Engineer: A phenylalanine sits on one of the strands of our site, on a GntR family transcriptional regulator from Streptosporangiaceae.

The target sequence is: MIVTIDPSSFEPVYLQLARILRDAIEAGEFGPGEKLPSETRLCQQYELGRDAVRDALQVLRSEGAIVTVKGAGSFVRGQSAPEVVRLPENARVTSRMPTADERRSLGVGEGVPVFVVTVGETARVYPADRTVLETSGG

The starting minibinder is: RPPPPGGRYVELTFNSAGLSPEEARAKQRALLAIRVSEENRRRVRRAFDEAEAAGRPSFTLLLAA

The predicted pose of the binder on its target:
């Protein structure tokens, strides 16, 4: 488990920080609705500049892991139940950024990808931050 | 589209070509979050690790449904 930033890594430092924070959220160090350390504290703790910390937080926002409230900080996304979609057999699944039309129609925020589920010639698009795809065996 | 390999499957594809690192990571995390068996989750994670190590921008993986 990586708990510190390695500036010599091929992975940019902001992605390393995003992964550290994501792992902490998944491990339950920050539960749903809990506040993350401030940008200032993250800069101090990881010895990173403000832009790198902001970029890391943006990654987590785009993944739907956190919500940022201006003047109050960043919080682990609450426990709203996502829509569960069972994948049909022989489906093709990928992820991509939404088109402008899809962003509007699905209400997808900036930086949030969509799932594309295709069976035969039919494709369905789902917002990844509030959809859980599952196989029948999973 | 690939034929069923004697059973049921789901085809998962990933492509990071031409994407910013942030966009590529967002797509990767979304695909890693798909609810699958423990075995299939390990296979998906391995596919991402192998593509990264090889510098490949894309892969396709068949998951047993």
């Amino acid at each position: 488990m990586i708990v510190t930033i390695d500036p010599s890594s091929f992975e940019p430092v902001y992605l390393q920080l995003a992964r550290i924070l994501r792992d902490a959220i998944e491990a339950g160090e920050f539960g749903p609705g809990e506040k993350l350390p401030s940008e200032t504290r993250l800069c101090q703790q990881y010895e990173l500049g403000r832009d790198a910390v902001r970029d890391a937080l943006q990654v987590l926002r785009s993944e739907g892991a956190i919500v940022t409230v201006k003047g109050a900080g960043s919080f682990v996304r609450g426990q709203s139940a996502p829509e569960v979609v069972r994948l049909p057999e022989n489906a093709r699944v990928t992820s991509r950024m939404p088109t402008a039309d899809e962003r509007r129609s699905l209400g997808v925020g900036e930086g949030v990808p969509v799932f594309v589920v295709t069976v035969g010639e039919t494709a369905r698009v789902y917002p990844a931050d509030r959809t859980v795809l599952e196989t029948s065996g999973g | 589209r690939p034929p069923p390999p004697g059973g049921r499957y789901v085809e998962l594809t990933f492509n990071s070509a031409g994407l910013s690192p942030e966009e590529a990571r967002a797509k990767q995390r979304a695909l890693l979050a798909i609810r699958v068996s423990e075995e299939n989750r390990r296979r998906v994670r391995r596919a991402f690790d192998e593509a990264e190590a090889a510098g490949r921008p894309s892969f396709t993986l068949l998951l047993a449904a």

Analyst: That is target F115, which meets the binder's first helix and the loop after it, while the binder's first strand pairs with target N90 to V93. Every structure and binding outcome we discuss is a computed prediction, not a measurement.

Engineer: The starting design is our template. What about T13I, A26G and A30L?

Analyst: Binder T13 hydrogen-bonds through its backbone to target V93 and T94, while A26 rests against target P113 and A30 against F115. Predicted binding is far weaker, with no reliable placement of the binder. Glycine may loosen the helix, or leucine may crowd F115, but their effects can't be separated.

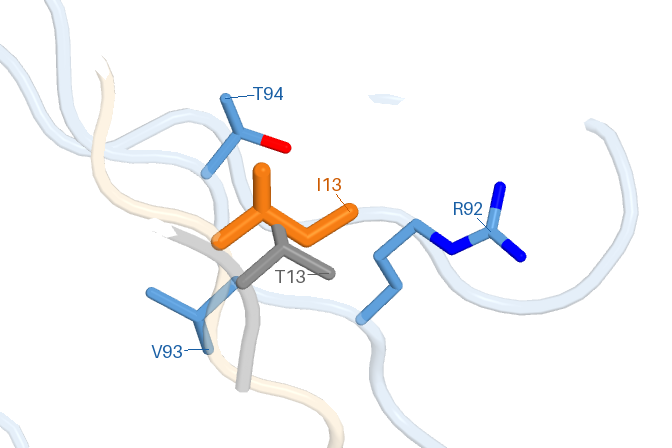
T13I beside target R92, V93 and T94, with the old side chain gray, the new one orange and target residues blue. Each close-up shows one of several predicted models, with close polar atoms joined by dashes; some don't hold up in repeat predictions, and the text doesn't count them.

Engineer: How do R8F, E11K and A26V fare?

Analyst: Binder R8 forms a salt bridge with target E89, E11 pairs with the target strand and lies against its R92, and A26 meets target P113. The predicted effect is strongly negative, and the pose becomes uncertain. Losing the salt bridge and putting lysine beside an arginine could both contribute.

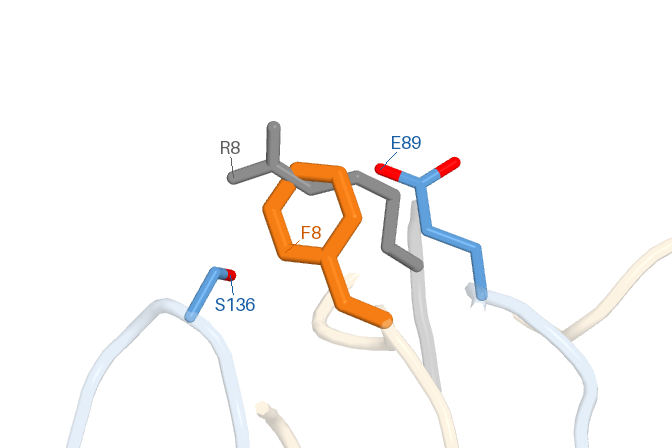
R8F with target E89 and S136, overlaid on the template's pose.

Engineer: And E23F, R25M and I34K?

Analyst: Binder E23 touches target M97, R25 has no regular partner, and I34 nestles against target F115 and L133. The modelled interface deteriorates sharply, leaving no trustworthy contacts to read. One plausible cause is a charged lysine facing those hydrophobic side chains.

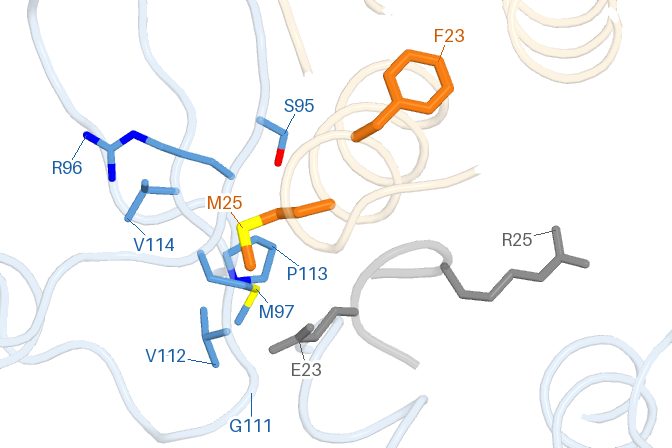
E23F and R25M overlaid on the template's pose, near target R96, M97 and P113.

Engineer: What happens with Y9D, F14V and R35N?

Analyst: Binder Y9 pairs with the backbone of target N90, and F14 grazes target T94. Binder R35 makes backbone hydrogen bonds with target L133 and T135, lies along V132 and forms a salt bridge with E134. Predicted binding is greatly reduced, and no dependable pose emerges. Asparagine lacks arginine's reach and charge, which may be part of the cost.

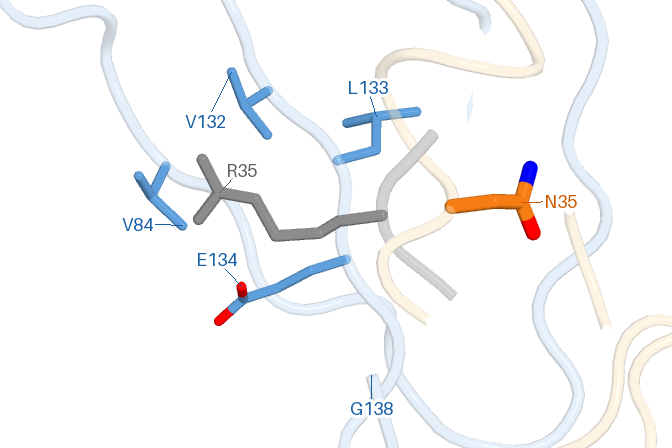
R35N near target V132, L133 and E134, overlaid on the template's pose.

Engineer: What does R1A do alone?

Analyst: R1, at the binder's tip, has no lasting contact with the target. Predicted binding is unchanged. Alanine finds no partner either, so the position seems to lie outside the interface. The template keeps R1.

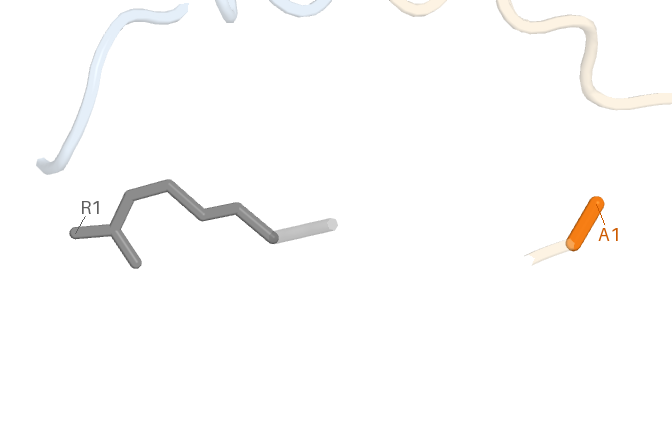
R1A, with no target residue near enough to draw.

Engineer: Suppose we combine A26P, R29V and R35D.

Analyst: Binder A26 sits against target P113, R29 has no consistent contact, and R35 pairs its charge with target E134. This mutant is predicted to weaken binding severely, and its placement is unresolved. Proline could distort the helix, and aspartate could repel E134.

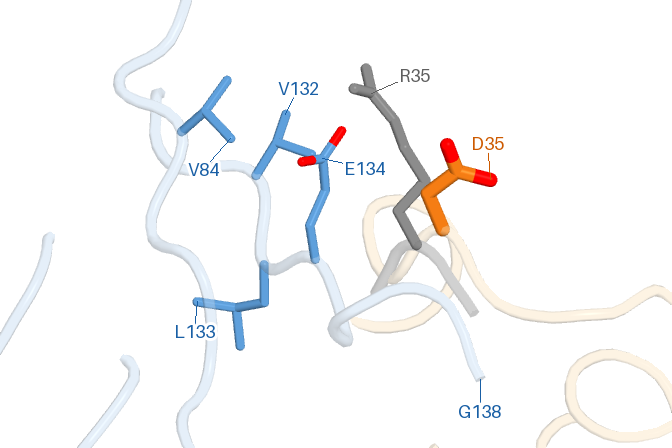
R35D beside target V132, L133 and E134.

Engineer: How about T13G?

Analyst: Binder T13 uses its backbone to bond with target V93 and T94. The predicted effect is neutral, so the template stays. Glycine keeps the V93 bond and loses the one to T94, suggesting that strand pairing here doesn't need the threonine side chain.

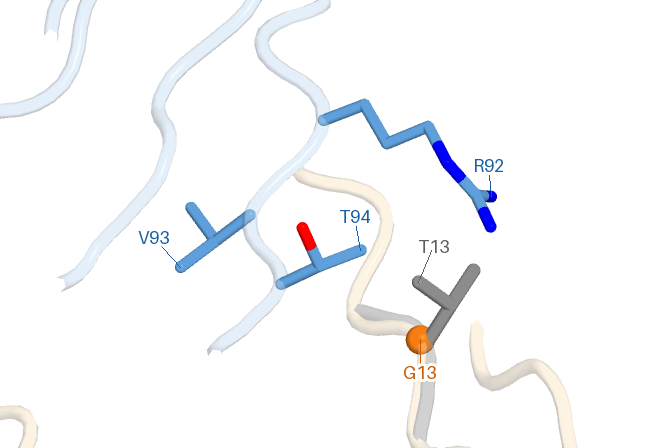
T13G across from target R92, V93 and T94.

Engineer: What comes of L12Y, E23N and R29Y?

Analyst: Binder L12 brushes target V93, E23 meets target M97, and R29 has no settled partner. Predicted binding is much weaker, without a credible pose. Those modest contacts don't explain so large a loss, though tyrosine at 12 might disturb the binder's own packing.

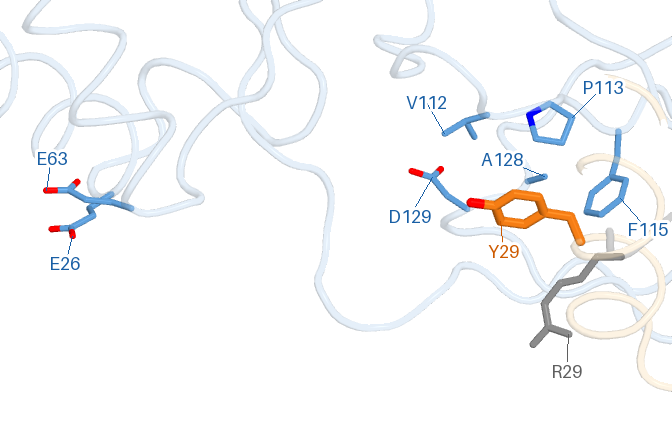
R29Y with target E63, P113, F115 and A128.

Engineer: And T13E?

Analyst: The threonine again offers backbone bonds to target V93 and T94. Predicted binding stays about the same. Glutamate preserves both and adds packing and a salt bridge with target R92, perhaps gaining little because the charges must give up water to pair. T13 stays in the template.

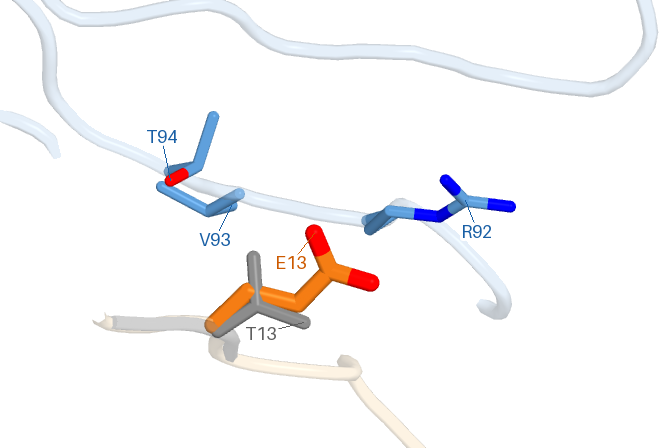
T13E next to target R92, V93 and T94.

Engineer: What is the result for R29K?

Analyst: Binder R29, on the helix, holds no persistent contact in the template. The modelled interface is about as good as before. Lysine doesn't engage the target either and keeps the positive charge, which probably makes it an easy substitute. It isn't carried forward.

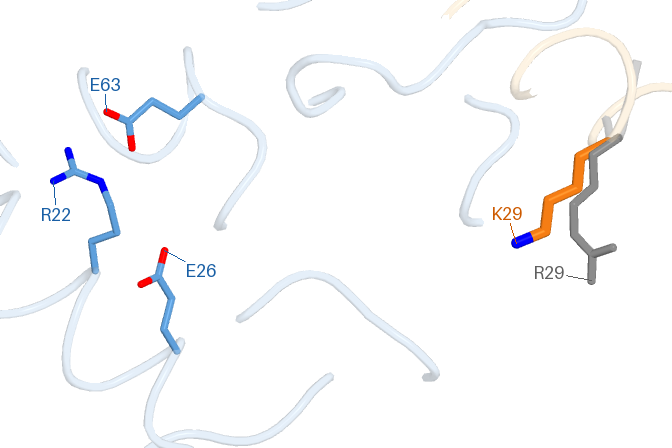
R29K with target R22, E26 and E63.

Engineer: Take R1L, V10L and L12A together.

Analyst: Binder R1 has no steady partner, V10 fits against target L87 and V93, and L12 lightly touches V93. The predicted effect is large and negative, with no clear bound arrangement. Since position 1 tolerates alanine, I suspect the strand changes: leucine may overfill the space at 10, and alanine may leave a gap at 12.

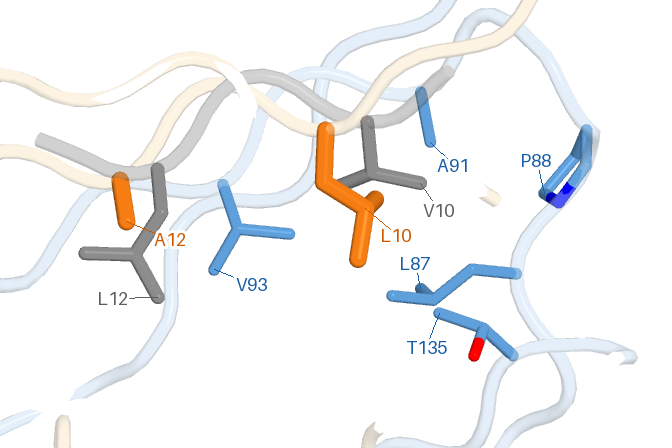
V10L and L12A near target L87, A91 and V93.

Engineer: What about A65H?

Analyst: A65, at the binder's C-terminus, only skims target S136. Predicted binding is stronger. Histidine hydrogen-bonds to the backbone of target L87 and rests against E89 and T135, so it probably helps by spanning target loops that alanine can't. This mutant becomes the template.

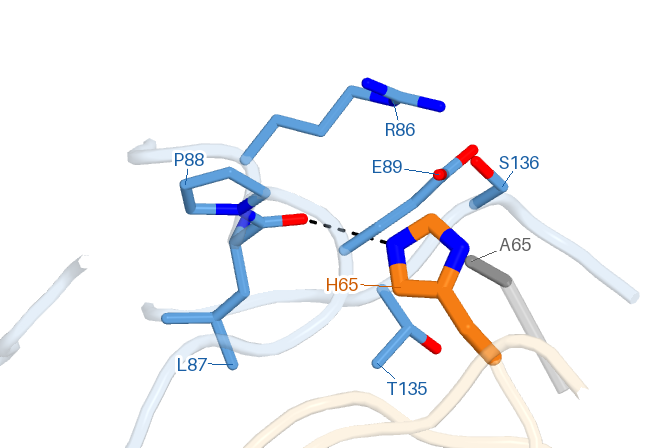
A65H among target L87, E89, T135 and S136.

Engineer: How does I34Y do on that template?

Analyst: Binder I34 lies against target F115 and L133. Predicted binding is drastically reduced, and the binder can't be placed with confidence. Here a single change is responsible. Tyrosine may be too bulky, flat or polar for a patch that accommodates a branched aliphatic side chain, so I34 stays.

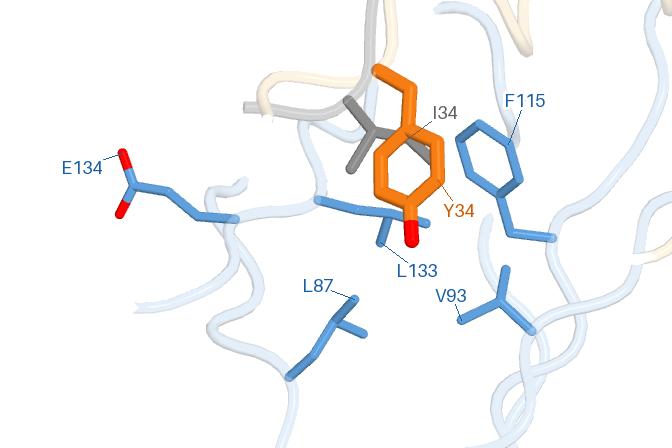
I34Y with target V93, F115 and L133.

Engineer: And A64P?

Analyst: A64, on the binder's second strand, makes no sustained target contact. Predicted binding is essentially unchanged, and the change isn't kept. Proline gains no partner, while binder L31 loses its contact with target F115, which suggests that contact is dispensable.

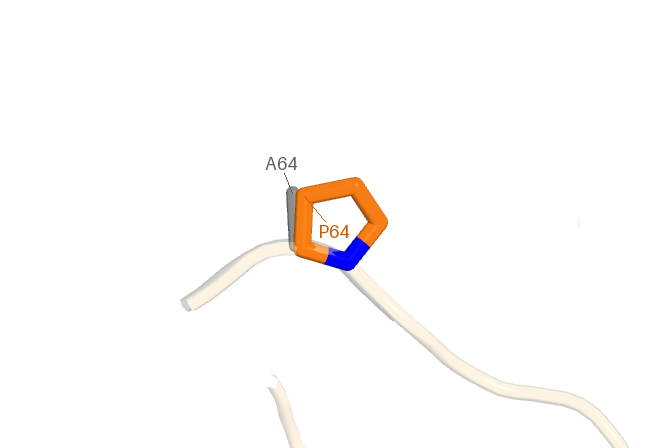
A64P, with no target residue within drawing range.

Engineer: What do G7R, K27V and H65Q give?

Analyst: Binder G7 grazes target N90. K27 hydrogen-bonds with target S95 and lies against S95 and R96, while H65 engages target L87, E89 and T135. The modelled interface improves greatly, and all three changes enter the template.

Binder R7 still only grazes N90, and V27 keeps the packing without the hydrogen bonds. Q65 just brushes target L87, E89, T135 and S136, and binder L31 leaves target F115. The contacts don't account for the gain. Removing a positive charge beside target R96 might help, but no change is isolated.

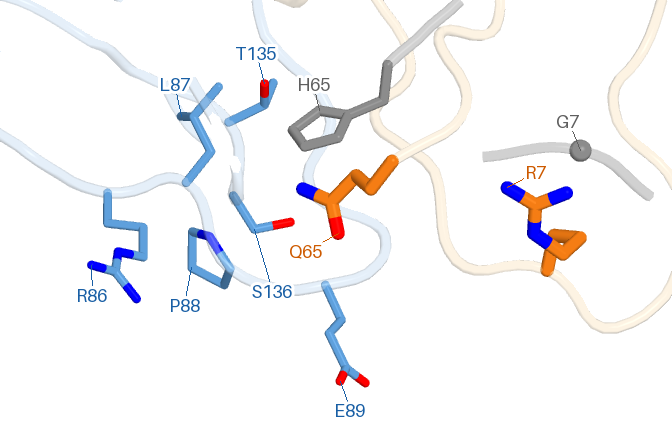
H65Q and G7R, with target L87, E89, T135 and S136.

Engineer: From there, what about V27D, S37R and Q65K?

Analyst: Binder V27 sits against target S95 and R96, S37 skims target T135, and Q65 has those light loop contacts. This mutant is predicted to weaken binding, so the template stands. Yet D27 keeps the packing and hydrogen-bonds to S95, and K65 bonds to the backbone of target L87 while resting on E89 and T135. Binder R37 still skims T135, and binder V10 now presses against it. Burying part of the aspartate's charge may cost more than these contacts return, though the other changes could share the blame.

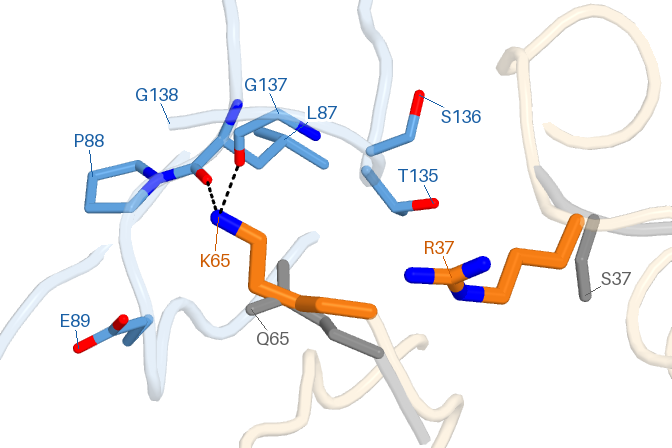
Q65K and S37R near target L87, E89, T135 and S136.

Engineer: Which design comes out best overall?

Analyst: The one carrying G7R, K27V and A65Q, with position 65 reached by way of histidine. Its predicted binding is far stronger than the starting design's, and its interface is modelled with confidence.

Its sequence is: RPPPPGRRYVELTFNSAGLSPEEARAVQRALLAIRVSEENRRRVRRAFDEAEAAGRPSFTLLLAQ

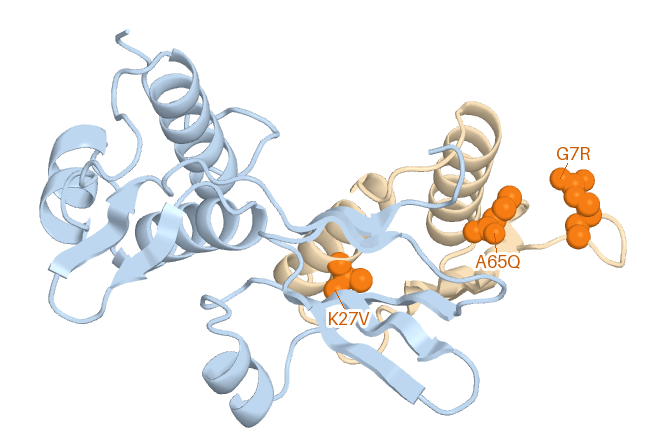
The final complex, with the target pale blue, the binder pale orange and side chains that differ from the start as orange spheres.

Engineer: So what does this target want from a binder?

Analyst: The predictions favor a strand whose backbone at binder positions 9, 11 and 13 pairs with target N90, A91 and V93. Along it, they favor keeping positive R8 by target E89, compact V10 by target L87 and acidic E11 by target R92. Position 13 accepts glycine or glutamate.

On the helix, the favored design has small alanines at 26 and 30 against target P113 and F115, E23 against target M97, and L31 against target T94 and S95. In the following loop, it has aliphatic I34 on target F115 and L133, and positive R35 by target E134. Valine at 27, arginine at 7 and glutamine at 65 are favored as a set.

The clearest thing to avoid is tyrosine at 34. Lysine there, proline or glycine at 26, extra bulk at 10 or 30, and loss of the arginines at 8 or 35 also look unfavorable, but only on the evidence of combined changes. An added hydrogen bond or salt bridge doesn't by itself mean stronger predicted binding.